# Reshaping a minibinder's interface with a DUF2778 protein

The target was a DUF2778 domain-containing protein from Pseudomonadota, and the sequence used may cover just one domain of it.

Target sequence: MTHDMIYDGQRVSWPGHGTFRATSGLPGFQLPGESCTAESGPVPPGFYKIYLADQGVAKDDGRDACNLKPAWGIQSIPRGAAAGDCEQPWSNWGTNRARLEPADAATRNRCAPARGGFYLHDSTKGYSHGCIEVEGRIFPLLRTYARGNRQATMIIKVEYAVGRVTNGGTLVE

The binding site consisted largely of loops. Against it lay a 78-residue minibinder with two helices joined by a long loop.

Starting binder: QRELRREVRRFVDYQLDEYRQFRRHGGYLPYHGHRSRRRRWSSLEFLLRFLRFIRRFASNYGISEEDFLRLMREVLRQ

The predicted pose of the binder on its target:
Amino acid sequence: MTHDMIYDGQRVSWPGHGTFRATSGLPGFQLPGESCTAESGPVPPGFYKIYLADQGVAKDDGRDACNLKPAWGIQSIPRGAAAGDCEQPWSNWGTNRARLEPADAATRNRCAPARGGFYLHDSTKGYSHGCIEVEGRIFPLLRTYARGNRQATMIIKVEYAVGRVTNGGTLVE
Amino acid sequence: QRELRREVRRFVDYQLDEYRQFRRHGGYLPYHGHRSRRRRWSSLEFLLRFLRFIRRFASNYGISEEDFLRLMREVLRQ
Repeated sequence: MTHDMIYDGQRVSWPGHGTFRATSGLPGFQLPGESCTAESGPVPPGFYKIYLADQGVAKDDGRDACNLKPAWGIQSIPRGAAAGDCEQPWSNWGTNRARLEPADAATRNRCAPARGGFYLHDSTKGYSHGCIEVEGRIFPLLRTYARGNRQATMIIKVEYAVGRVTNGGTLVE
Repeated sequence: QRELRREVRRFVDYQLDEYRQFRRHGGYLPYHGHRSRRRRWSSLEFLLRFLRFIRRFASNYGISEEDFLRLMREVLRQ
């Protein structure tokens, strides 16, 4: 499968647009060998669609305390006064997120049971439960690209080198 | 050495935050987006989860659990 970007465990490389530090997995689980450890390990290797449609500001789903509704596109995360009592949990996303979905059956079925619900997002905490935490400067570039190209999706390949930690240094203290 | 100490600090910070949320929410883990259906956890269940994480961390970093606990205690003194 052709792809537009690669996440190698430490960086997202996007030819013509730059490279971006990126981290996946919880502290202690930021290794390729943990990629099937549910809710803790880094995003499983494979090919993922990044949905590019502007989905505006993410909305509280009204059912779970502080759960944001999914959307297949780029969402802004409500923060500060707009978040109210949800500021702390929503800060875990950062200010932007973009939905990822497996691009093929091999990727979807990489793990048993399957893992899902992945996003790119721009928080600066240095870990995730499996999402790709990436430098926030990628998001203006994604939004500009989406407006200029009318593509519904882009493809990111996730491919780890043996022994490489999946901590790209996205913690900002 | 220095990298390992930093990773232990990050692990400890994450686990302390999880513990604070557990206490604040009366035994619920506030898990946005992927909640395994909200239920009350006992203190024992939370402790066993924490011990599993320690075991996994130690295994992943090639150190004994005893050495991990020593590093954790050193980090907590800072």

At the start, both binder helices gathered around the target loop running from Leu26 to Glu34, which offered hydrophobic side chains and accessible backbone at Gly28. All structures and outcomes here were computed, and none was measured. A script chose the mutations, and each trial was compared with the baseline, meaning the best design up to that point.

## Helix 2 and the target's Gly28 loop

Trial 1 changed His34 to Asn, Arg35 to Lys and Asn60 to Tyr, and predicted affinity was far lower. Binder Asn60 had hydrogen-bonded to the target's Gly28 backbone and Glu34 while resting against its Leu31. Binder His34 had touched target Gly117, and Arg35 had no regular partner. The mutant could not be placed reliably, so its contacts were unknown. A bulky tyrosine may have been unable to reproduce asparagine's compact bonding, but the other mutations could also have contributed.

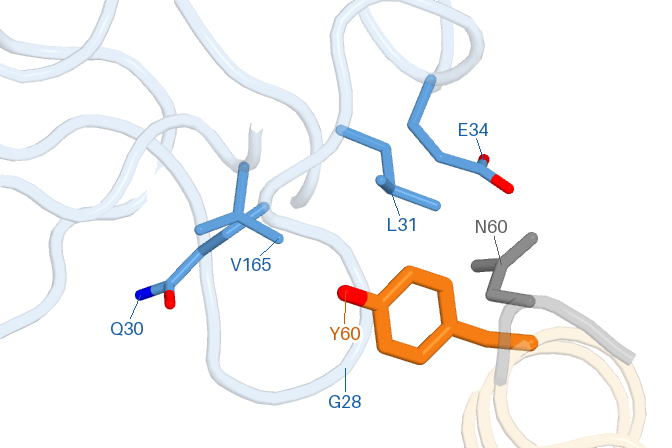
Asn60 to Tyr, with the old side chain in gray, the new one in orange, and target residues including Gly28, Leu31 and Glu34 in blue. Here and below, any dashes link polar atoms that lie close in one sampled model; the text follows the consensus of the predictions, so the two can differ.

Trial 2, with Glu7 to Gln, Tyr31 to Leu and Phe57 to Tyr, scored below the baseline. Binder Leu31 reached target Glu39 and His129, Tyr57 lay against target Pro27 as well as Gly28, and Gln7 found no lasting partner. Meanwhile, binder Arg10, His34 and Asn60 lost their packing against target Pro27, Gly117 and Glu34, respectively. The new contacts apparently did not make up for those losses.

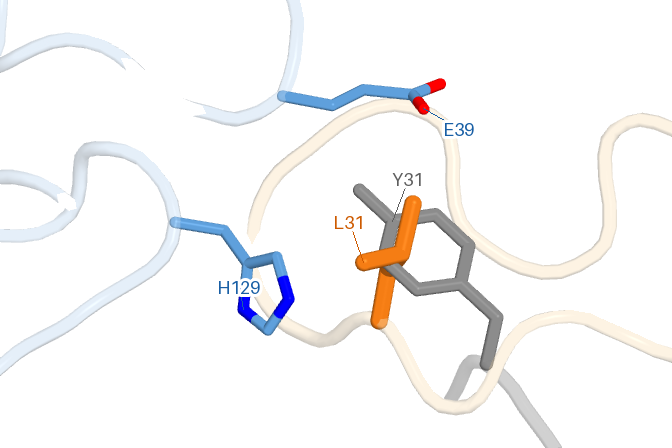
Tyr31 to Leu, beside target Glu39 and His129.

In trial 3, Glu7 to Leu, Phe11 to Gln and Phe57 to Val were together predicted to be tolerated, with essentially no change. Binder Leu7 settled against target Pro27, and Gln11 replaced the old ring contact with a hydrogen bond to that proline's backbone. The smaller but still hydrophobic Val57 covered target Gly28 and Phe29. These exchanges may have balanced out, and the starting design remained the baseline.

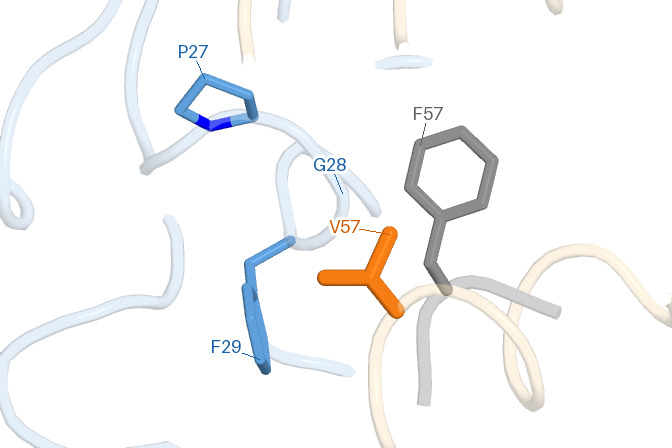
Phe57 to Val, with target Pro27, Gly28 and Phe29.

## The binder's loop and its flanking helices

Trial 4 changed Pro30 to Met and His32 to Asp, giving a predicted gain. Neither original residue had engaged the target consistently. In a shifted pose, binder Met30 leaned on target Pro89, while Asp32 formed a salt bridge with target Lys125 and hydrogen bonds with the backbone and side chain of target His129. Binder Arg10 also gained hydrogen bonds to target Gln30 and the Gly126 backbone. A flexible hydrophobic chain suits a proline ring, and a carboxylate suits a lysine, so either mutation could have helped. Both entered the baseline.

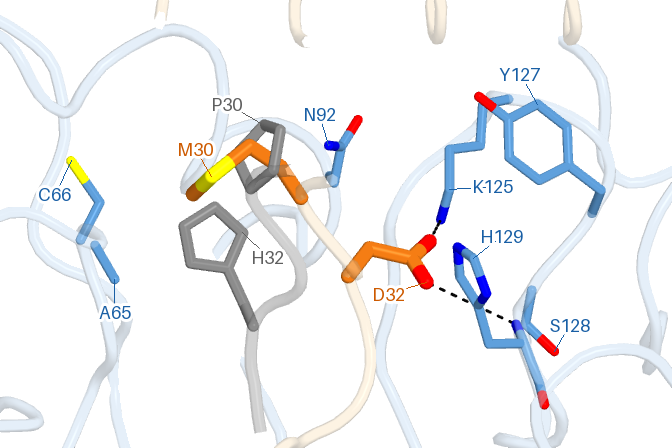
His32 to Asp and Pro30 to Met near target Asn92, Lys125 and His129, with the old binder laid onto the new pose.

Trial 5 tried Phe11 to Ala and Phe57 to Asp, and the predicted loss was large. The binder's two rings had rested on target Pro27 and Gly28, respectively, and without them no dependable pose emerged. Both had been replaced in trial 3, so aromatic rings did not appear essential in themselves. More likely, alanine offered too little surface, aspartate put a charge against a nonpolar patch, or both.

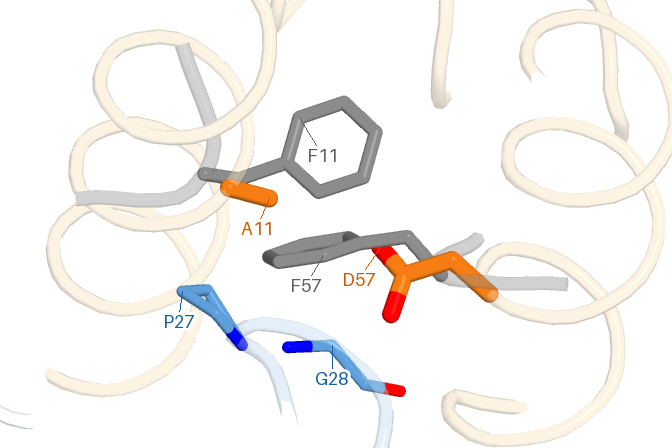
Phe11 to Ala and Phe57 to Asp, with target Pro27 and Gly28.

Trial 6 combined Met30 to Pro, Tyr31 to Phe and Arg38 to Trp, and predicted affinity was lower. Restoring proline removed the contact with target Pro89. In this baseline, binder Tyr31 had hydrogen-bonded to target Glu39, which phenylalanine could not do without a hydroxyl. Binder Trp38 only grazed target Asn67, as arginine had. The pose moved and binder Asp32 lost a hydrogen bond to target His129, suggesting a less securely seated loop.

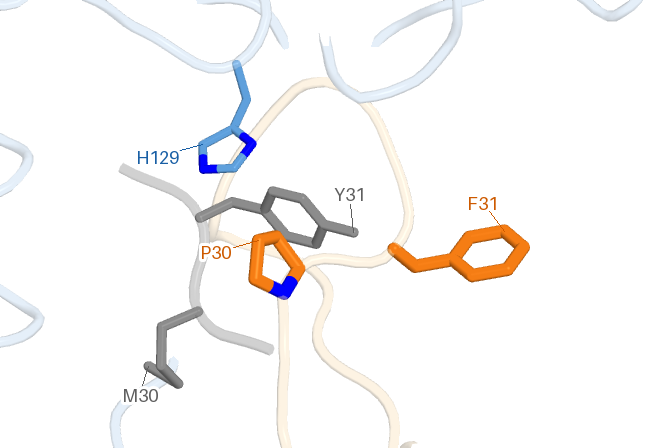
Tyr31 to Phe and Met30 to Pro near target His129, with the old binder overlaid on the new pose.

## Polar contacts on the helices and loop

In trial 7, Glu7 to Trp and Asn60 to Met were predicted to be highly damaging. Binder Trp7 packed against target Asn167, and Met60 lay on target Gly28 and Leu31 but lacked asparagine's hydrogen bonds. As the binder shifted, its Arg10 also lost its bonds to target Gln30 and Gly126. Added hydrophobic bulk seemed a poor substitute for those directional contacts.

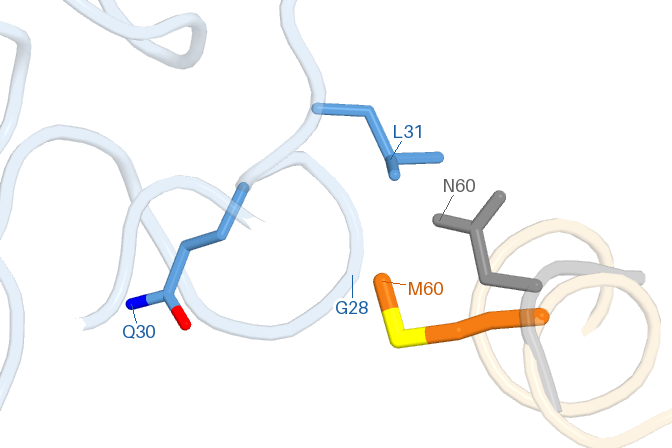
Asn60 to Met beside target Gly28, Gln30 and Leu31, with the old binder superimposed on the new pose.

Trial 8 changed Arg10 to Tyr and Asn60 to Arg and scored far below the baseline. Binder Tyr10 looked well accommodated, lying against target Pro27 and Tyr127 and hydrogen-bonding to target Gln30, Asn167 and the Gly126 backbone. However, the long Arg60 merely rested on target Gly28, and in the altered pose binder Asp32 lost a bond to target His129. Losing Asn60 was again a plausible cause, although it was not tested alone.

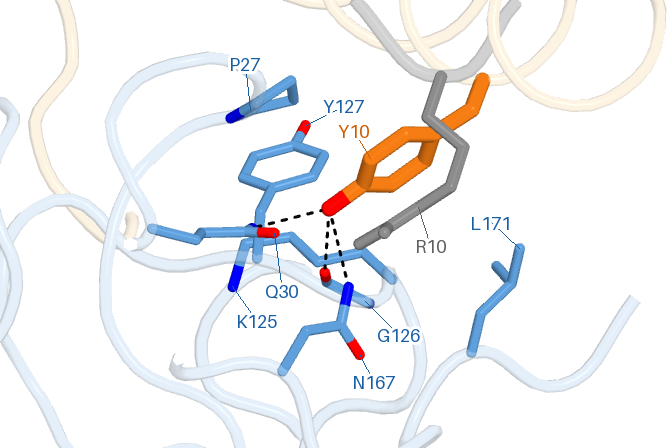
Arg10 to Tyr, among target Pro27, Gln30, Gly126, Tyr127 and Asn167.

Trial 9 introduced Phe11 to Met, Tyr31 to Glu and Tyr61 to His, for a large predicted loss. The pose shifted, with binder Met11 only brushing target Pro27 and His61 keeping the contact with target Gly28. Binder Glu31 sat close to target Glu39, putting a like charge where there had been a hydrogen bond. That repulsion was the likeliest contributor.

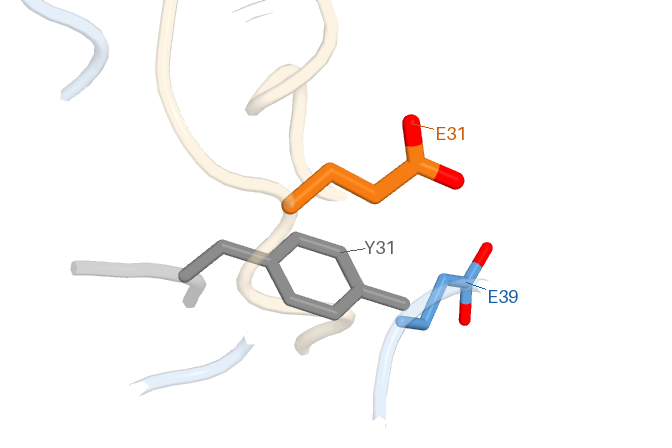
Tyr31 to Glu beside target Glu39, with the old binder laid onto the new pose.

With Asp32 to Met and Asn60 to Gly, trial 10 had lower predicted affinity. Binder Met32 touched target Asn92 but gave up the salt bridge to target Lys125 and the bonds to His129. Binder Gly60, lacking a side chain, hardly reached target Leu31. Two sets of polar contacts disappeared together, so their costs could not be separated.

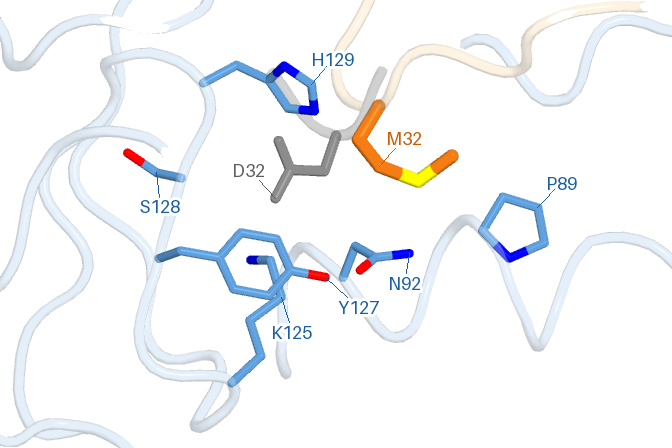
Asp32 to Met, with target residues including Asn92, Lys125 and His129.

Trial 11 changed Glu7 to Ile, Arg35 to Glu and Arg56 to Leu, and predicted affinity was far higher. Binder positions 7 and 35 had previously made only glancing contacts. Now Ile7 packed against target Pro27, while Glu35 formed a salt bridge with target Arg115 and a hydrogen bond to the target's Glu39 backbone. Binder Leu56 stayed on target Phe29, giving up arginine's links to target Glu34 and Thr37.

The pose shifted too: binder Arg10 traded its hydrogen bonds for contact with target Leu171 and a salt bridge to Glu173, and binder Phe11 left target Pro27. Better charge pairing and hydrophobic fit probably contributed, though no mutation was isolated. All three were carried into the new baseline.

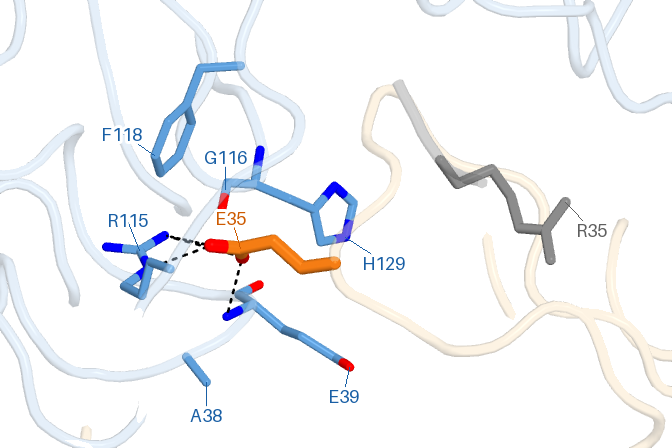
Arg35 to Glu near target Glu39, Arg115 and Gly116, with the old binder overlaid on the new pose.

## Around the target's Ala65, Asn67 and Pro89

Trial 12, carrying Met30 to Asn, Tyr31 to Leu and His34 to Ser, scored far below this baseline. Binder Met30 had spanned target Ala65 and Pro89, with its backbone bonded to target Asn92, whereas the shorter, polar Asn30 only skimmed target Asn67. Binder Leu31 kept little of tyrosine's contact with target His129. Ser34 gained a backbone-to-backbone hydrogen bond with target Gly116, apparently too little to offset the lost packing.

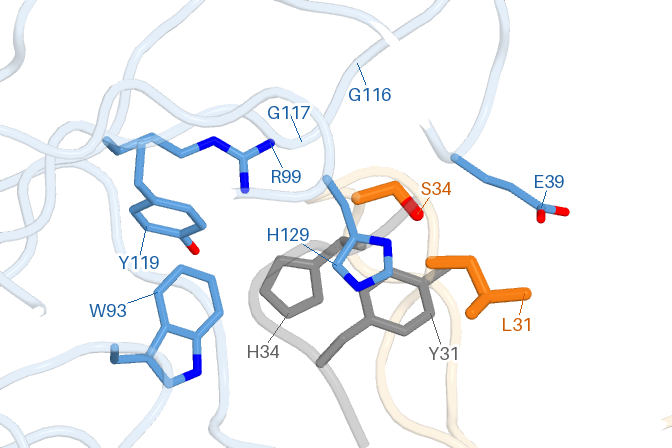
His34 to Ser and Tyr31 to Leu, with target residues including Glu39, Gly116 and His129.

In trial 13, Met30 to Gln, His34 to Ser and Glu35 to Arg brought a large predicted loss. Glutamine is close to methionine in length, yet it made only faint contacts, suggesting that hydrophobic character mattered. Neither Ser34 nor Arg35 of the binder held on to the target, and the charge reversal removed the salt bridge to target Arg115. Ser34 also appeared in trial 12, so the many light contacts of binder His34 may have counted as well.

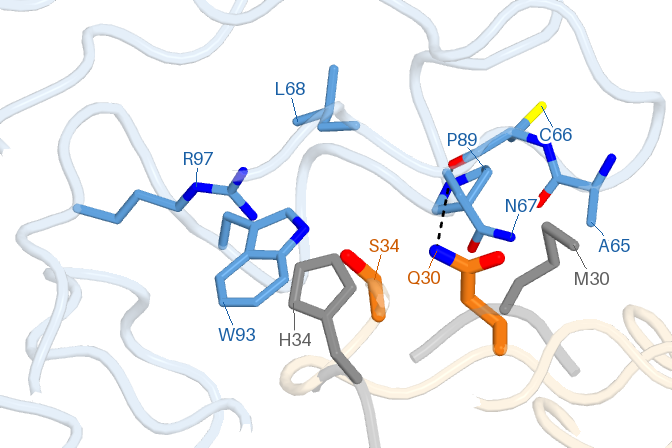
His34 to Ser and Met30 to Gln, near target Ala65, Asn67, Pro89 and Trp93.

Trial 14 paired His25 to Phe with Arg39 to Gln and was predicted to be damaging. Binder Phe25 kept histidine's contact with target Pro89 and added target Cys66, while binder position 39 had no regular partner before or after. Other contacts came and went, and they did not clearly explain the result.

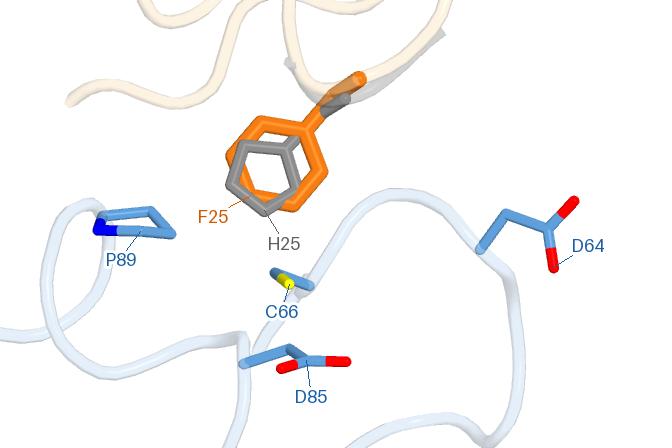
His25 to Phe, with target Asp64, Cys66, Asp85 and Pro89.

Trial 15 changed Arg38 to Met and Arg39 to Gln, and predicted affinity was far lower. Binder Met38 packed against target Ala65 and Asn67 but lost arginine's hydrogen bond to the latter. Binder Gln21, His25 and Phe53 also came away from target Gln88, Pro89 and Ser40, respectively. The steeper fall than in trial 14 hinted at a role for Arg38, although the shared Gln39, still without a partner, may have carried its own cost.

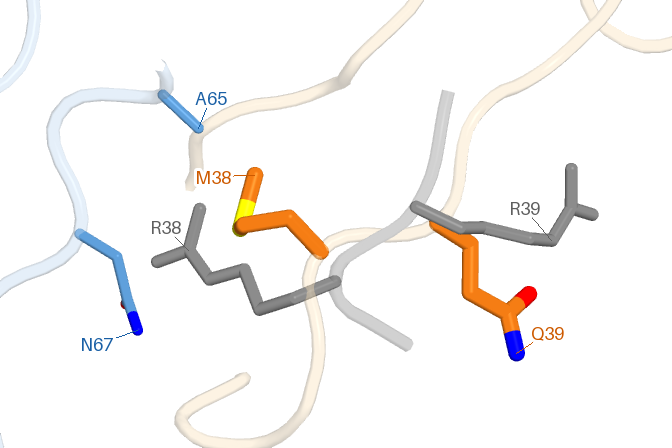
Arg38 to Met and Arg39 to Gln, beside target Ala65 and Asn67.

## The interface as a whole

The best design came from trial 11 and scored far above the start, with a confidently predicted interface. It carried Glu7 to Ile, Pro30 to Met, His32 to Asp, Arg35 to Glu and Arg56 to Leu.

Final binder: QRELRRIVRRFVDYQLDEYRQFRRHGGYLMYDGHESRRRRWSSLEFLLRFLRFIRLFASNYGISEEDFLRLMREVLRQ

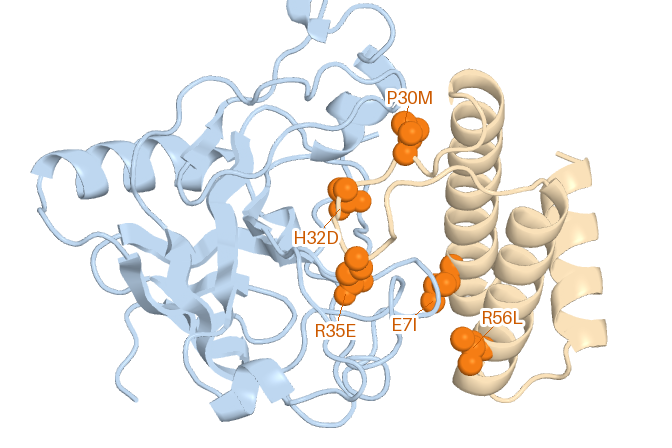
The final complex, with the target in pale blue, the binder in pale orange and side chains that differ from the start as orange spheres.

Since mutations always came in groups, preferences at single positions remained inferences. On the helices, the predictions favored hydrophobic cover for target Leu26 to Phe29, supplied by binder Ile7, Tyr14, Phe53, Leu56, Phe57 and Tyr61. They also favored a short amide at binder position 60, bonded to the target's Gly28 backbone: every design replacing Asn60 scored below its baseline.

In the binder's loop, the predictions favored a flexible hydrophobic residue at 30 for target Ala65 and Pro89, tyrosine at 31 for target His129, acids at 32 and 35 for target Lys125 and Arg115, and a hydrogen-bond donor such as arginine at 38 for target Asn67. They argued against polar amides at binder position 30, an acid at 31, stripping hydrophobic surface from 11 and 57 together, and giving up the hydrogen bonds at 32, 38 or 60 for packing alone.